Designing a minibinder against a Neorickettsia aldolase

The binder covers a surface made of a helix, neighbouring strands and nearby loops on the putative dihydroneopterin aldolase from Neorickettsia. Hydrophobic side chains lie there among charged residues and exposed backbone. The binder has 85 residues and meets this surface with two helices.

Target sequence: MKLVLNRIALHTGLGIRSWERVVKRIVLINITLHSDKLLDYRVILERLVLSVADVHFEYVEDLAETLATALINCFAPVKLSLEVKKPSFFKLLESASVQVEYDSETDS

Starting design: GYEKRLKLVENNLDALIKAYKALQAYLKELQEKERAGEASPELRKMIANTKDLARTVKRTIAMFRDLVALLKEKVAEERSGIGGN

Modelled complex:
């Protein structure tokens, strides 16, 4: 099966400013997951939450690697594409984005 | 167990709800500035981006509510022993 979760908002420990704790700690997650098994999107969402619970991330790269590793270890996908984006509230400033790709045949 | 997993998901859901409310309040402020004659390409982009993020957060909240419902069923099964038949 191919599971696509686009623009999942996740509250994380990213960032350190107090006024930022409710809005700027939101990241947007894009996931494409190919699996030999049928997967419920709710178990994917739960894994995302569990992976960020009680953890502070300084950098979006560390967050992206943590999420990708958790999904790979928990679901053993054939392929995974993961993107983590920080939303931008400023005019032309691009948000930071990290992409992680995994293919079980080439990355093992 | 399921009770700890439920609590962690509920904590994230609560934070998303707070973020949604903050985004709506911010959107209202931006729209008031636009009505007061401070319109600009930058302000219009900020309004559009804030609307889009609020919509995304709201959609995600609904998905997390579905997950909470599932976990509450699992907690109830755990407490009653029904899942152990």
């Amino acid at each position: 099966m191919k599971l696509v979760l686009n623009r999942i908002a996740l509250h994380t420990g990213l960032g350190i400013r107090s006024w930022e704790r409710v809005v700027k700690r939101i990241v947007l997650i894009n996931i494409t997951l190919h699996s030999d098994k049928l997967l419920d999107y709710r178990v994917i969402l739960e894994r995302l939450v569990l992976s960020v619970a009680d953890v502070h991330f300084e950098y979006v790269e560390d967050l992206a690697e943590t999420l990708a590793t958790a999904l790979i270890n928990c679901f053993a996908p054939v392929k995974l594409s993961l993107e983590v984006k920080k939303p931008s509230f400023f005019k032309l400033l691009e948000s930071a984005s990290v992409q992680v790709e995994y293919d079980s045949e080439t990355d093992s | 167990g399921y009770e700890k997993r439920l609590k962690l998901v509920e904590n994230n859901l609560d934070a998303l709800i707070k973020a949604y409310k903050a985004l709506q309040a911010y959107l209202k402020e931006l729209q008031e500035k636009e009505r007061a004659g401070e319109a600009s390409p930058e302000l219009r982009k900020m309004i559009a981006n804030t609307k889009d993020l609020a919509r995304t957060v709201k959609r995600t909240i609904a998905m997390f509510r579905d997950l909470v419902a599932l976990l509450k069923e699992k907690v109830a099964e755990e407490r009653s022993g029904i899942g152990g038949n």

All structures and binding outcomes here are computed, not measured, and may be mistaken. Each round makes several replacements in the running best, which at first is the starting design. Target residues are always marked as such; all others belong to the binder.

1. Problem: I only have budget for variants that improve binding. Does K45L+F64L+L70I qualify? Solution: It doesn't; predicted binding is flat. On the second helix, Leu45 settles against target Leu92, which the lysine only grazes. Leu64 keeps the phenylalanine's contact with target Leu45 but loses target Val49, and Ile70 still rests on target Arg42. Small gains and losses may cancel, and the starting design stays.

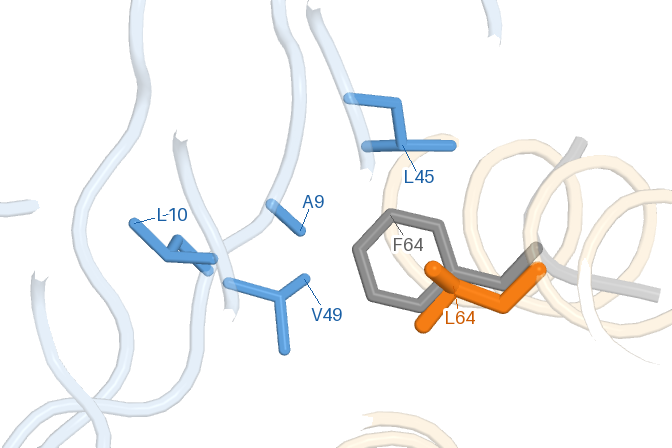
F64L beside target Leu45 and Val49, with the old side chain in gray, the new one in orange and target residues in blue. These views use one predicted model apiece and draw its polar contacts as dashes; only those that persist from model to model count as bonds in the text.

2. Problem: I'm tempted to drop N12V+A19F+L67E from the panel. Would I miss a better binder? Solution: No, drop it; predicted binding declines sharply. No reliable bound structure emerges, so only the old contacts offer clues. Valine cannot make Asn12's side-chain hydrogen bond to the backbone of target His11. Glutamate puts a charge where Leu67 lies against target Leu45 and Glu46, and phenylalanine may crowd target Ile26.

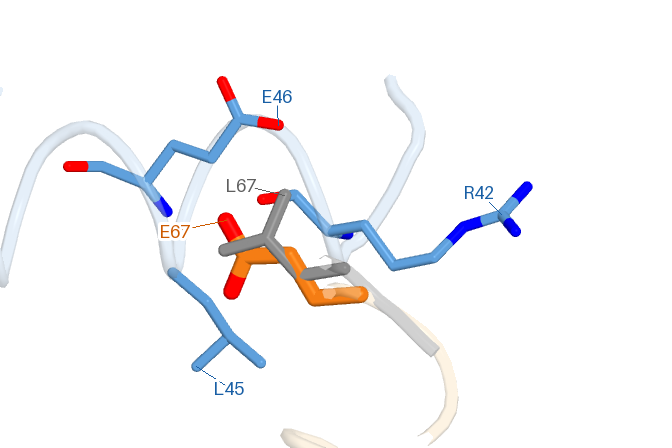
L67E with target Arg42, Leu45 and Glu46.

3. Problem: Would R5L+N12L+L16M+F64A be a step backward for this binder? Solution: Yes, modelled binding worsens greatly. The binder can no longer be placed with confidence. The replacements remove Arg5's salt bridge to target Glu46, Asn12's hydrogen bond and the Phe64 ring that covers target Leu45 and Val49, while altering the side chain next to target Ala9. The combined loss may be too much.

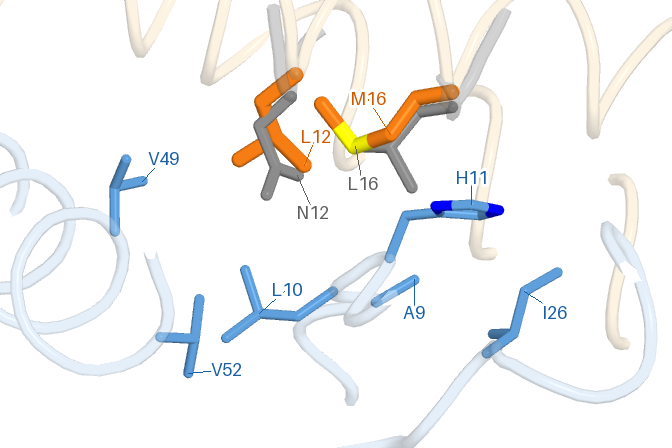
N12L and L16M near target Ala9, His11 and Val49.

4. Problem: How does predicted affinity change with K7R+N11R+A15G? Solution: It rises, and this design becomes the running best. On the first helix, Asn11 has no lasting contact, whereas Arg11 forms a salt bridge with target Asp54, despite the nearby positive charge of target Lys24. Gly15 gives up most of alanine's contact with target His11, and Leu16 now reaches target Leu10. Position 7 has no steady partner either way. The new charge pair and a closer fit may both help.

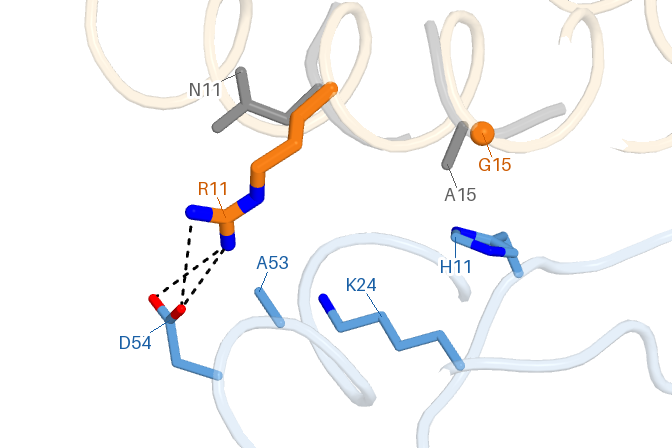
N11R and A15G with target His11, Lys24 and Asp54.

5. Problem: Does R5L+L23A+D52N+L70T qualify for a budget limited to improved binders? Solution: It doesn't; computed binding is about level. Leu5 touches target Glu46 and Leu50 without arginine's salt bridge, and Asn52 loses the bridge to target Arg7. Ala23 still meets target Phe89. Target Arg42 gains a hydrogen bond from Thr70 and a salt bridge from Asp66, which may compensate. The running best is unchanged.

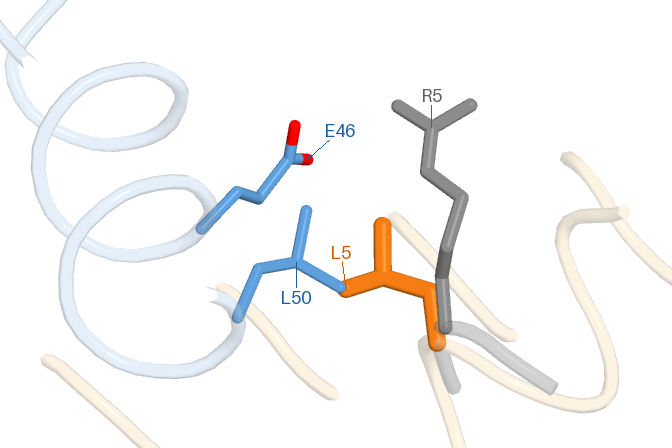
R5L next to target Glu46 and Leu50.

6. Problem: Would dropping A19M+L23V+T60I+M63D mean missing a better binder? Solution: No; expected binding declines steeply. Met19 and Val23 keep the contacts with target Ile26 and Phe89. Ile60, however, lacks the hydroxyl that bonds Thr60 to the backbone of target Ala9, and Asp63 loses methionine's contact with target Ile8. An unpaired backbone group and a charge beside a hydrophobic patch are both plausible costs.

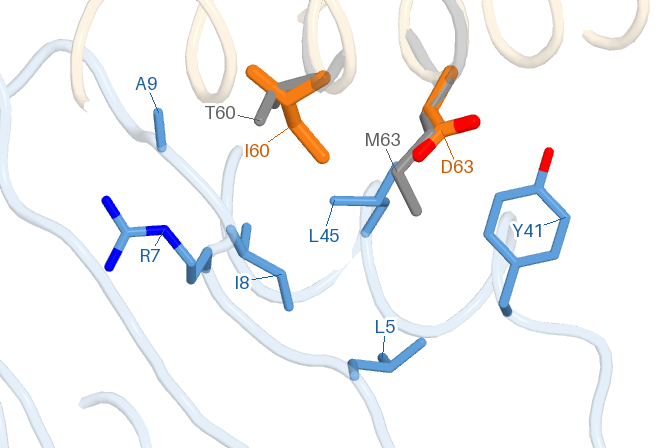
T60I and M63D among target Ile8, Ala9 and Tyr41.

7. Problem: Is N12V+K45G+T60S a step backward? Solution: Yes, predicted binding worsens. Val12 stays against target Val49 but loses both the hydrogen bond and the packing with target His11. Ser60 preserves the bond to target Ala9 while letting go of target Ile8, and Gly45 merely brushes target Leu92. The missing asparagine is a likely cause, though it is not tested alone.

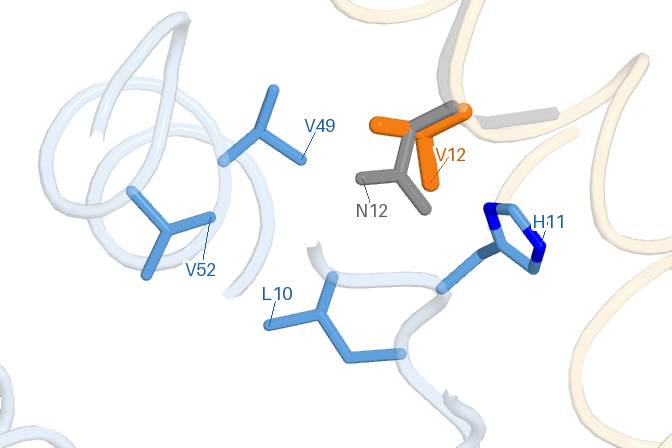
N12V with target Leu10, His11, Val49 and Val52.

8. Problem: What happens to predicted affinity with Y26R+E42R+D52S+T56S? Solution: It rises, and all four replacements enter the running best. Binder Arg42 lies against target Leu92, where the glutamate has no steady contact, and Met46 joins it. Ser52 and Ser56 each hydrogen-bond to target Arg7, giving up aspartate's salt bridge and threonine's packing. Position 26 remains without a stable partner. Small polar side chains may let the second helix settle toward the target loop, but no single replacement can take the credit.

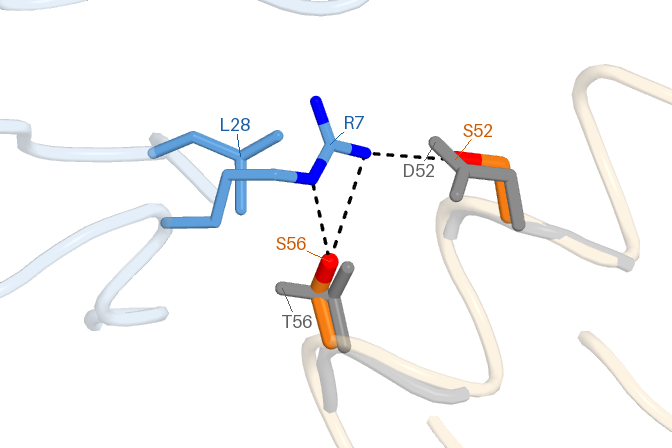
T56S and D52S beside target Arg7 and Leu28.

9. Problem: I can only pay for improvements. Does V9L+K45L+T60W+L71H qualify? Solution: It doesn't; modelled binding goes far down. Trp60 trades the bond to target Ala9 for backbone bonds to target Asn6 and Arg7, and spreads onto target Ile8 and Leu45. His71 bonds to target Glu46, while positions 9 and 45 keep their partners. Asn12 and Met46 lose packing, which suggests that the bulky ring shifts the binder.

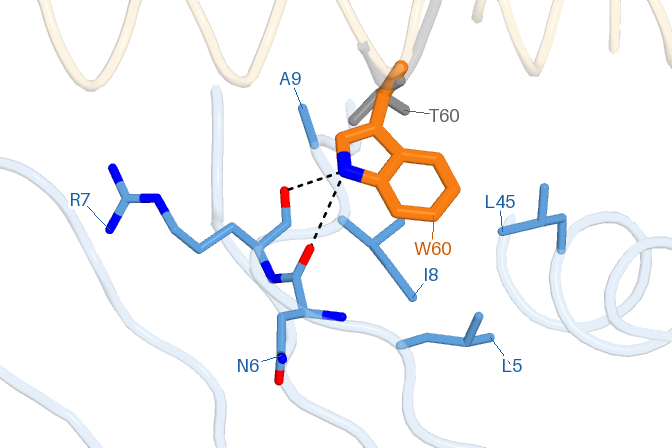
T60W among target Asn6, Arg7, Ile8, Ala9 and Leu45.

10. Problem: If I leave R11N+G15A+R42E+S56T off the panel, do I miss a better binder? Solution: No, leave it off; predicted binding declines greatly. These reversions to starting residues remove the salt bridge to target Asp54, the Arg42 and Met46 contacts with target Leu92, and Leu16's contact with target Leu10. Renewed packing by Ala15 on target His11 and Thr56 on target Arg7 apparently cannot repay that. The result supports the four earlier replacements as a group.

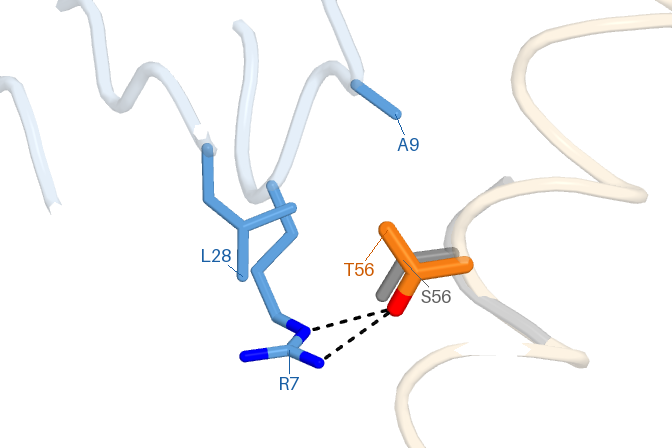
S56T with target Arg7, Ala9 and Leu28.

11. Problem: Would L8I+G15N+L16Q+R59M set this binder back? Solution: Yes, computed binding is much worse. Ile8 loses target Ala53, and Met59 loses arginine's hydrogen bond to the backbone of target Asn6. Gln16 exchanges contact with target Leu10 for a backbone bond to target Ala9. Asn15 leans on target His11 while Asn12 stops packing there, so a side chain at position 15 may be getting in the way.

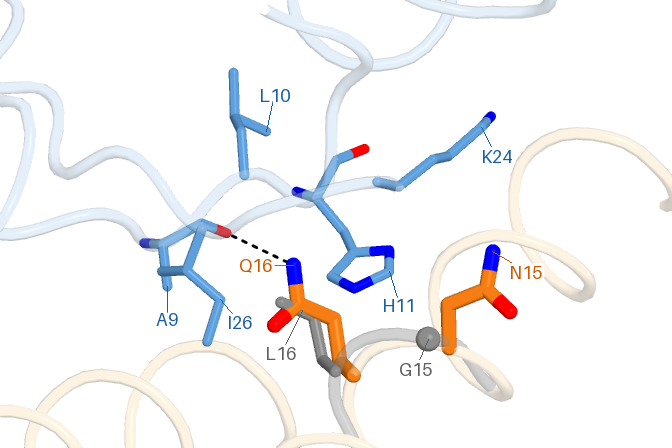
L16Q and G15N near target Ala9, Leu10 and His11.

12. Problem: What change in predicted affinity follows A19P+M63Q+L67V? Solution: It falls. Gln63 retains target Tyr41 but, like the earlier aspartate, loses target Ile8. Pro19 still meets target Ile26, and Val67 keeps leucine's partners on the target helix. Besides the lost hydrophobic contact, helix stability may matter, since proline disrupts helices and valine suits them less than leucine does.

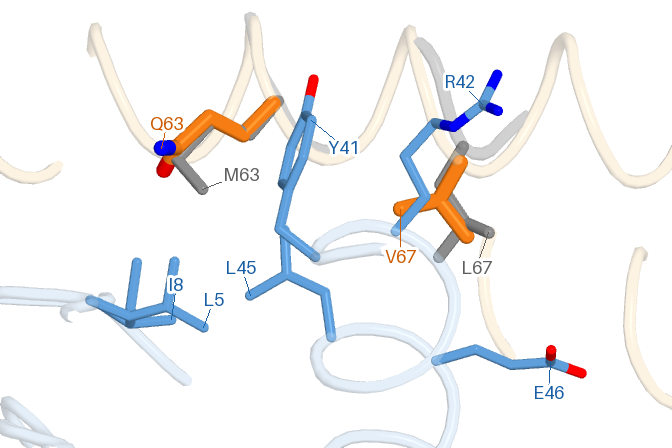
L67V and M63Q with target Ile8, Tyr41, Arg42, Leu45 and Glu46.

13. Problem: Does L53F+S56E+T60F earn a place on a budget reserved for better binders? Solution: It doesn't; expected binding drops sharply. Phe53 adds target Ile26 to leucine's partners, and Glu56 forms a salt bridge with target Arg7. Phe60 covers more surface than threonine but forfeits the bond to target Ala9, while Met63 moves from target Ile8 to target Leu45. As with tryptophan, extra bulk at position 60 seems a poor substitute for that bond.

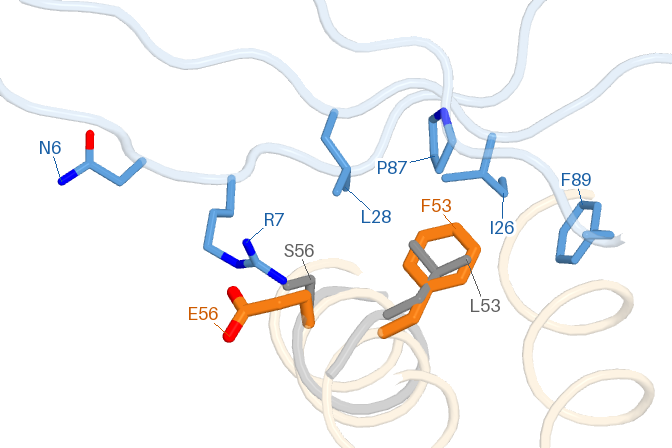
L53F and S56E beside target Arg7, Ile26, Leu28, Pro87 and Phe89.

14. Problem: I'm tempted to skip R5Y+V9T+L16R+L70F. Would a better binder slip past? Solution: No; predicted binding is far weaker. The complex has no dependable arrangement, leaving the new contacts unknown. Arg16 would bring a charge to target Ala9 and Leu10, Thr9 a hydroxyl to target Val49, and Phe70 more bulk to target Arg42. Tyr5 cannot keep the salt bridge to target Glu46. Any of these could contribute.

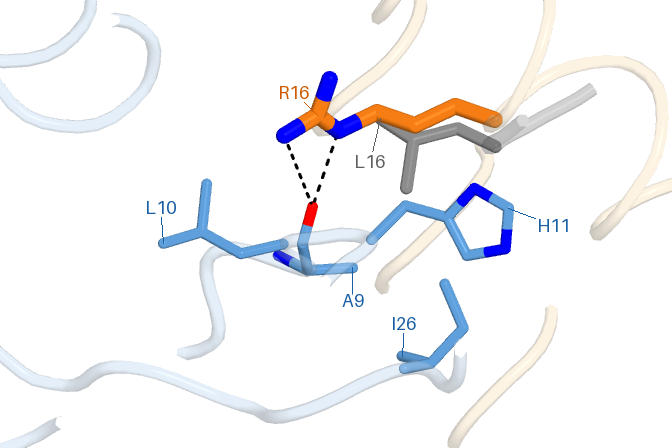
L16R with target Ala9, Leu10, His11 and Ile26.

15. Problem: Would L8I+L16Y+K45M+L70V be a step backward? Solution: Yes, a large one in modelled binding. Tyr16 reaches further than leucine, bonding to the backbone of target Ala9 and His11. Yet Ile8 loses target Ala53, Arg5 loses target Leu50, and Val9 loses target Val49. Met45 switches from target Leu93 to target Leu92, and Val70 stays on target Arg42. The gains along the strand may come at the expense of packing on the target helix.

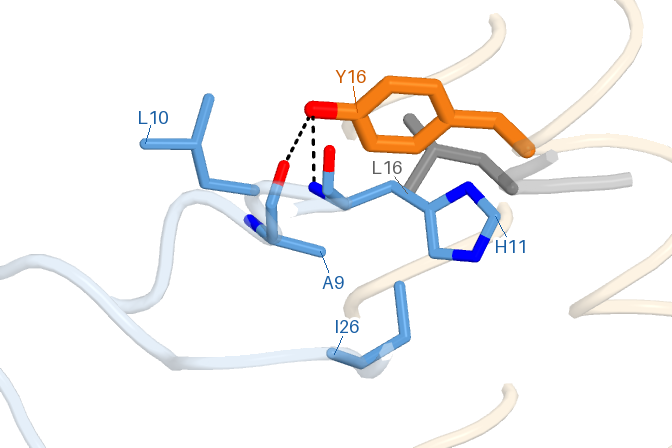
L16Y among target Ala9, Leu10, His11 and Ile26.

16. Problem: How does predicted affinity respond to V9L+N12I+K45Q? Solution: It falls. Leu9 and Ile12 both remain on target Val49, but isoleucine gives up asparagine's hydrogen bond and packing with target His11. Gln45 meets target Lys91 instead of target Leu93, and Arg5 and Leu8 come off target Leu50. This again suggests that position 12 needs a polar group for the target backbone.

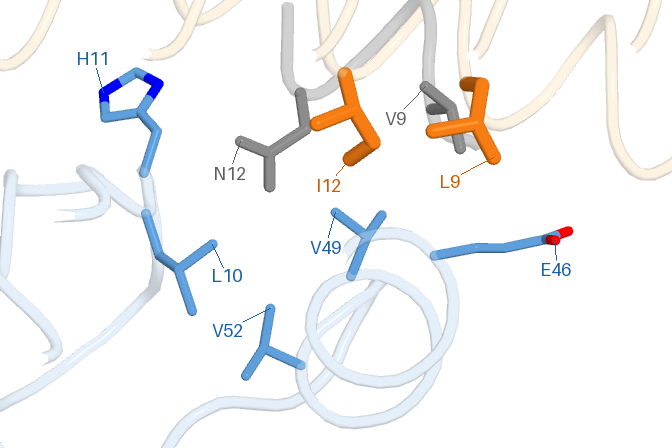
N12I and V9L near target His11, Glu46 and Val49.

17. Problem: With funds only for improved binding, does G15E+R42L+L70F+L71Q qualify? Solution: It doesn't; computed binding goes down a long way. Glu15, replacing a glycine with almost no contact, bonds to target His11 and pairs with target Lys24. Meanwhile Asn12 loses its hold on target His11, and Val9 leaves target Val49. Leu42 and Phe70 keep the old partners, and Gln71 bonds to target Glu46. The new interactions may be displacing more valuable ones.

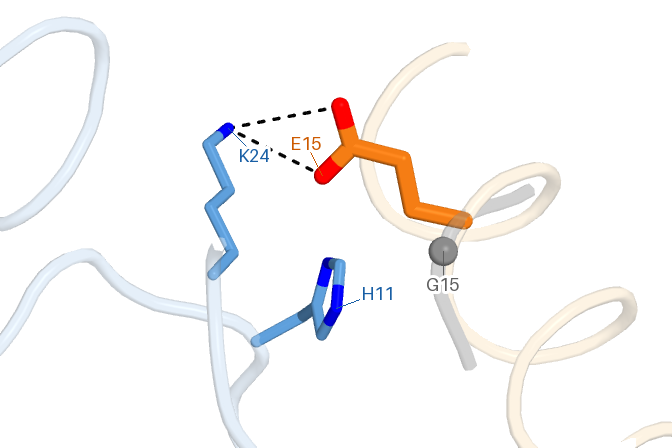
G15E beside target His11 and Lys24.

18. Problem: Would cutting L16Q+K45E+F64I from the panel cost me a better binder? Solution: No, it is predicted to bind about the same, so the running best stands. Gln16 loses target Leu10 but bonds to the backbone of target Ala9. Ile64 keeps only target Leu45, Glu45 shifts to target Lys91, and Val57 gains target Ala9 and Ile26. Glutamine is evidently tolerable at position 16, so round 11's decline probably involves the replacements that accompany it.

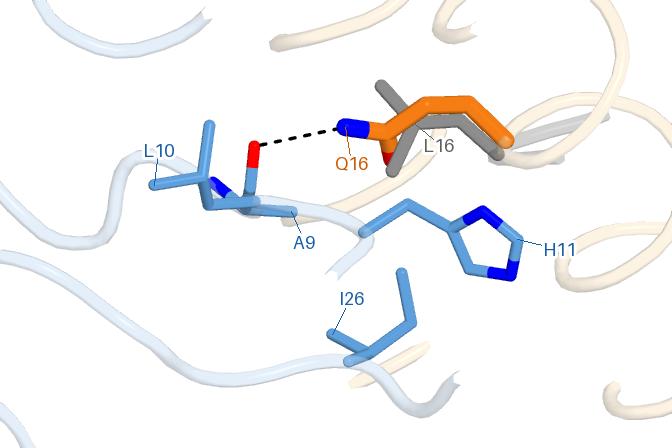
L16Q with target Ala9, Leu10, His11 and Ile26.

19. Problem: Does V9I+S52E+V57W+L67W take the binder backward? Solution: Yes, predicted binding worsens severely. No trustworthy bound position emerges, so new contacts cannot explain the result. Tryptophan may be too large where Leu67 fits against target Arg42, Leu45 and Glu46, or where Val57 skims target Ala9 and Ile26. The effects of Ile9 near target Val49 and Glu52 near target Arg7 cannot be separated out.

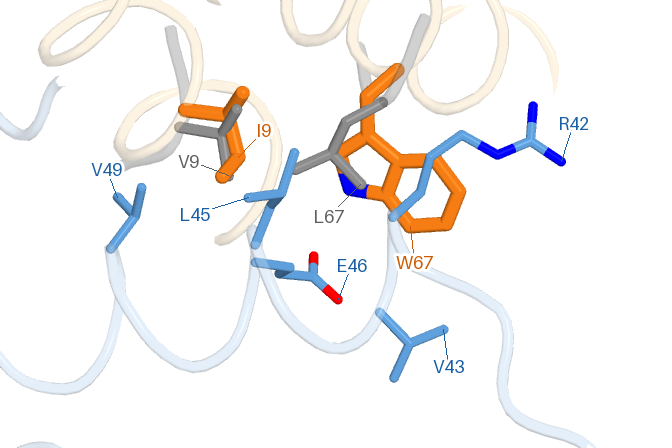
L67W and V9I with target Arg42, Leu45, Glu46 and Val49.

The overall best is the design from round 8, which carries K7R+N11R+A15G+Y26R+E42R+D52S+T56S. It is predicted to bind far better than the starting design, and its interface is modelled with confidence.

Final design: GYEKRLRLVERNLDGLIKAYKALQARLKELQEKERAGEASPRLRKMIANTKSLARSVKRTIAMFRDLVALLKEKVAEERSGIGGN

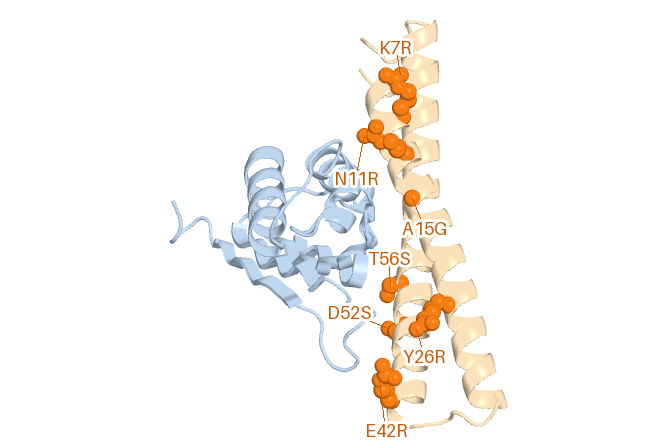
The whole final complex, with the target in pale blue, the binder in pale orange and side chains that differ from the start as orange spheres.

Against this target, the predictions favor compact polar side chains that pair with exposed strand backbone: Asn12 with target His11, and Thr60 with target Ala9. Every round that replaces either fares worse, although always with other replacements present. Around them, the favored packing is hydrophobic and moderate in size. Leu8, Val9, Phe64 and Leu67 cover the target helix, Met63 reaches target Ile8 and Tyr41, and Leu53 meets target Leu28, Pro87 and Phe89.

At the edges, the predictions favor Arg11 near target Asp54 together with glycine at position 15. They also favor serines at positions 52 and 56 beside target Arg7, together with binder Arg42 against target Leu92. Positions 45, 64 and 70 accept some substitution, and position 16 can accept glutamine, without a predicted gain.

The replacements to avoid, on this computed evidence, are hydrophobic residues at position 12, larger residues at 15 and 60, polar ones at 63, and charged or very bulky ones at 67. Added contacts tend not to help when they come with the loss of the backbone bonds made by Asn12 and Thr60.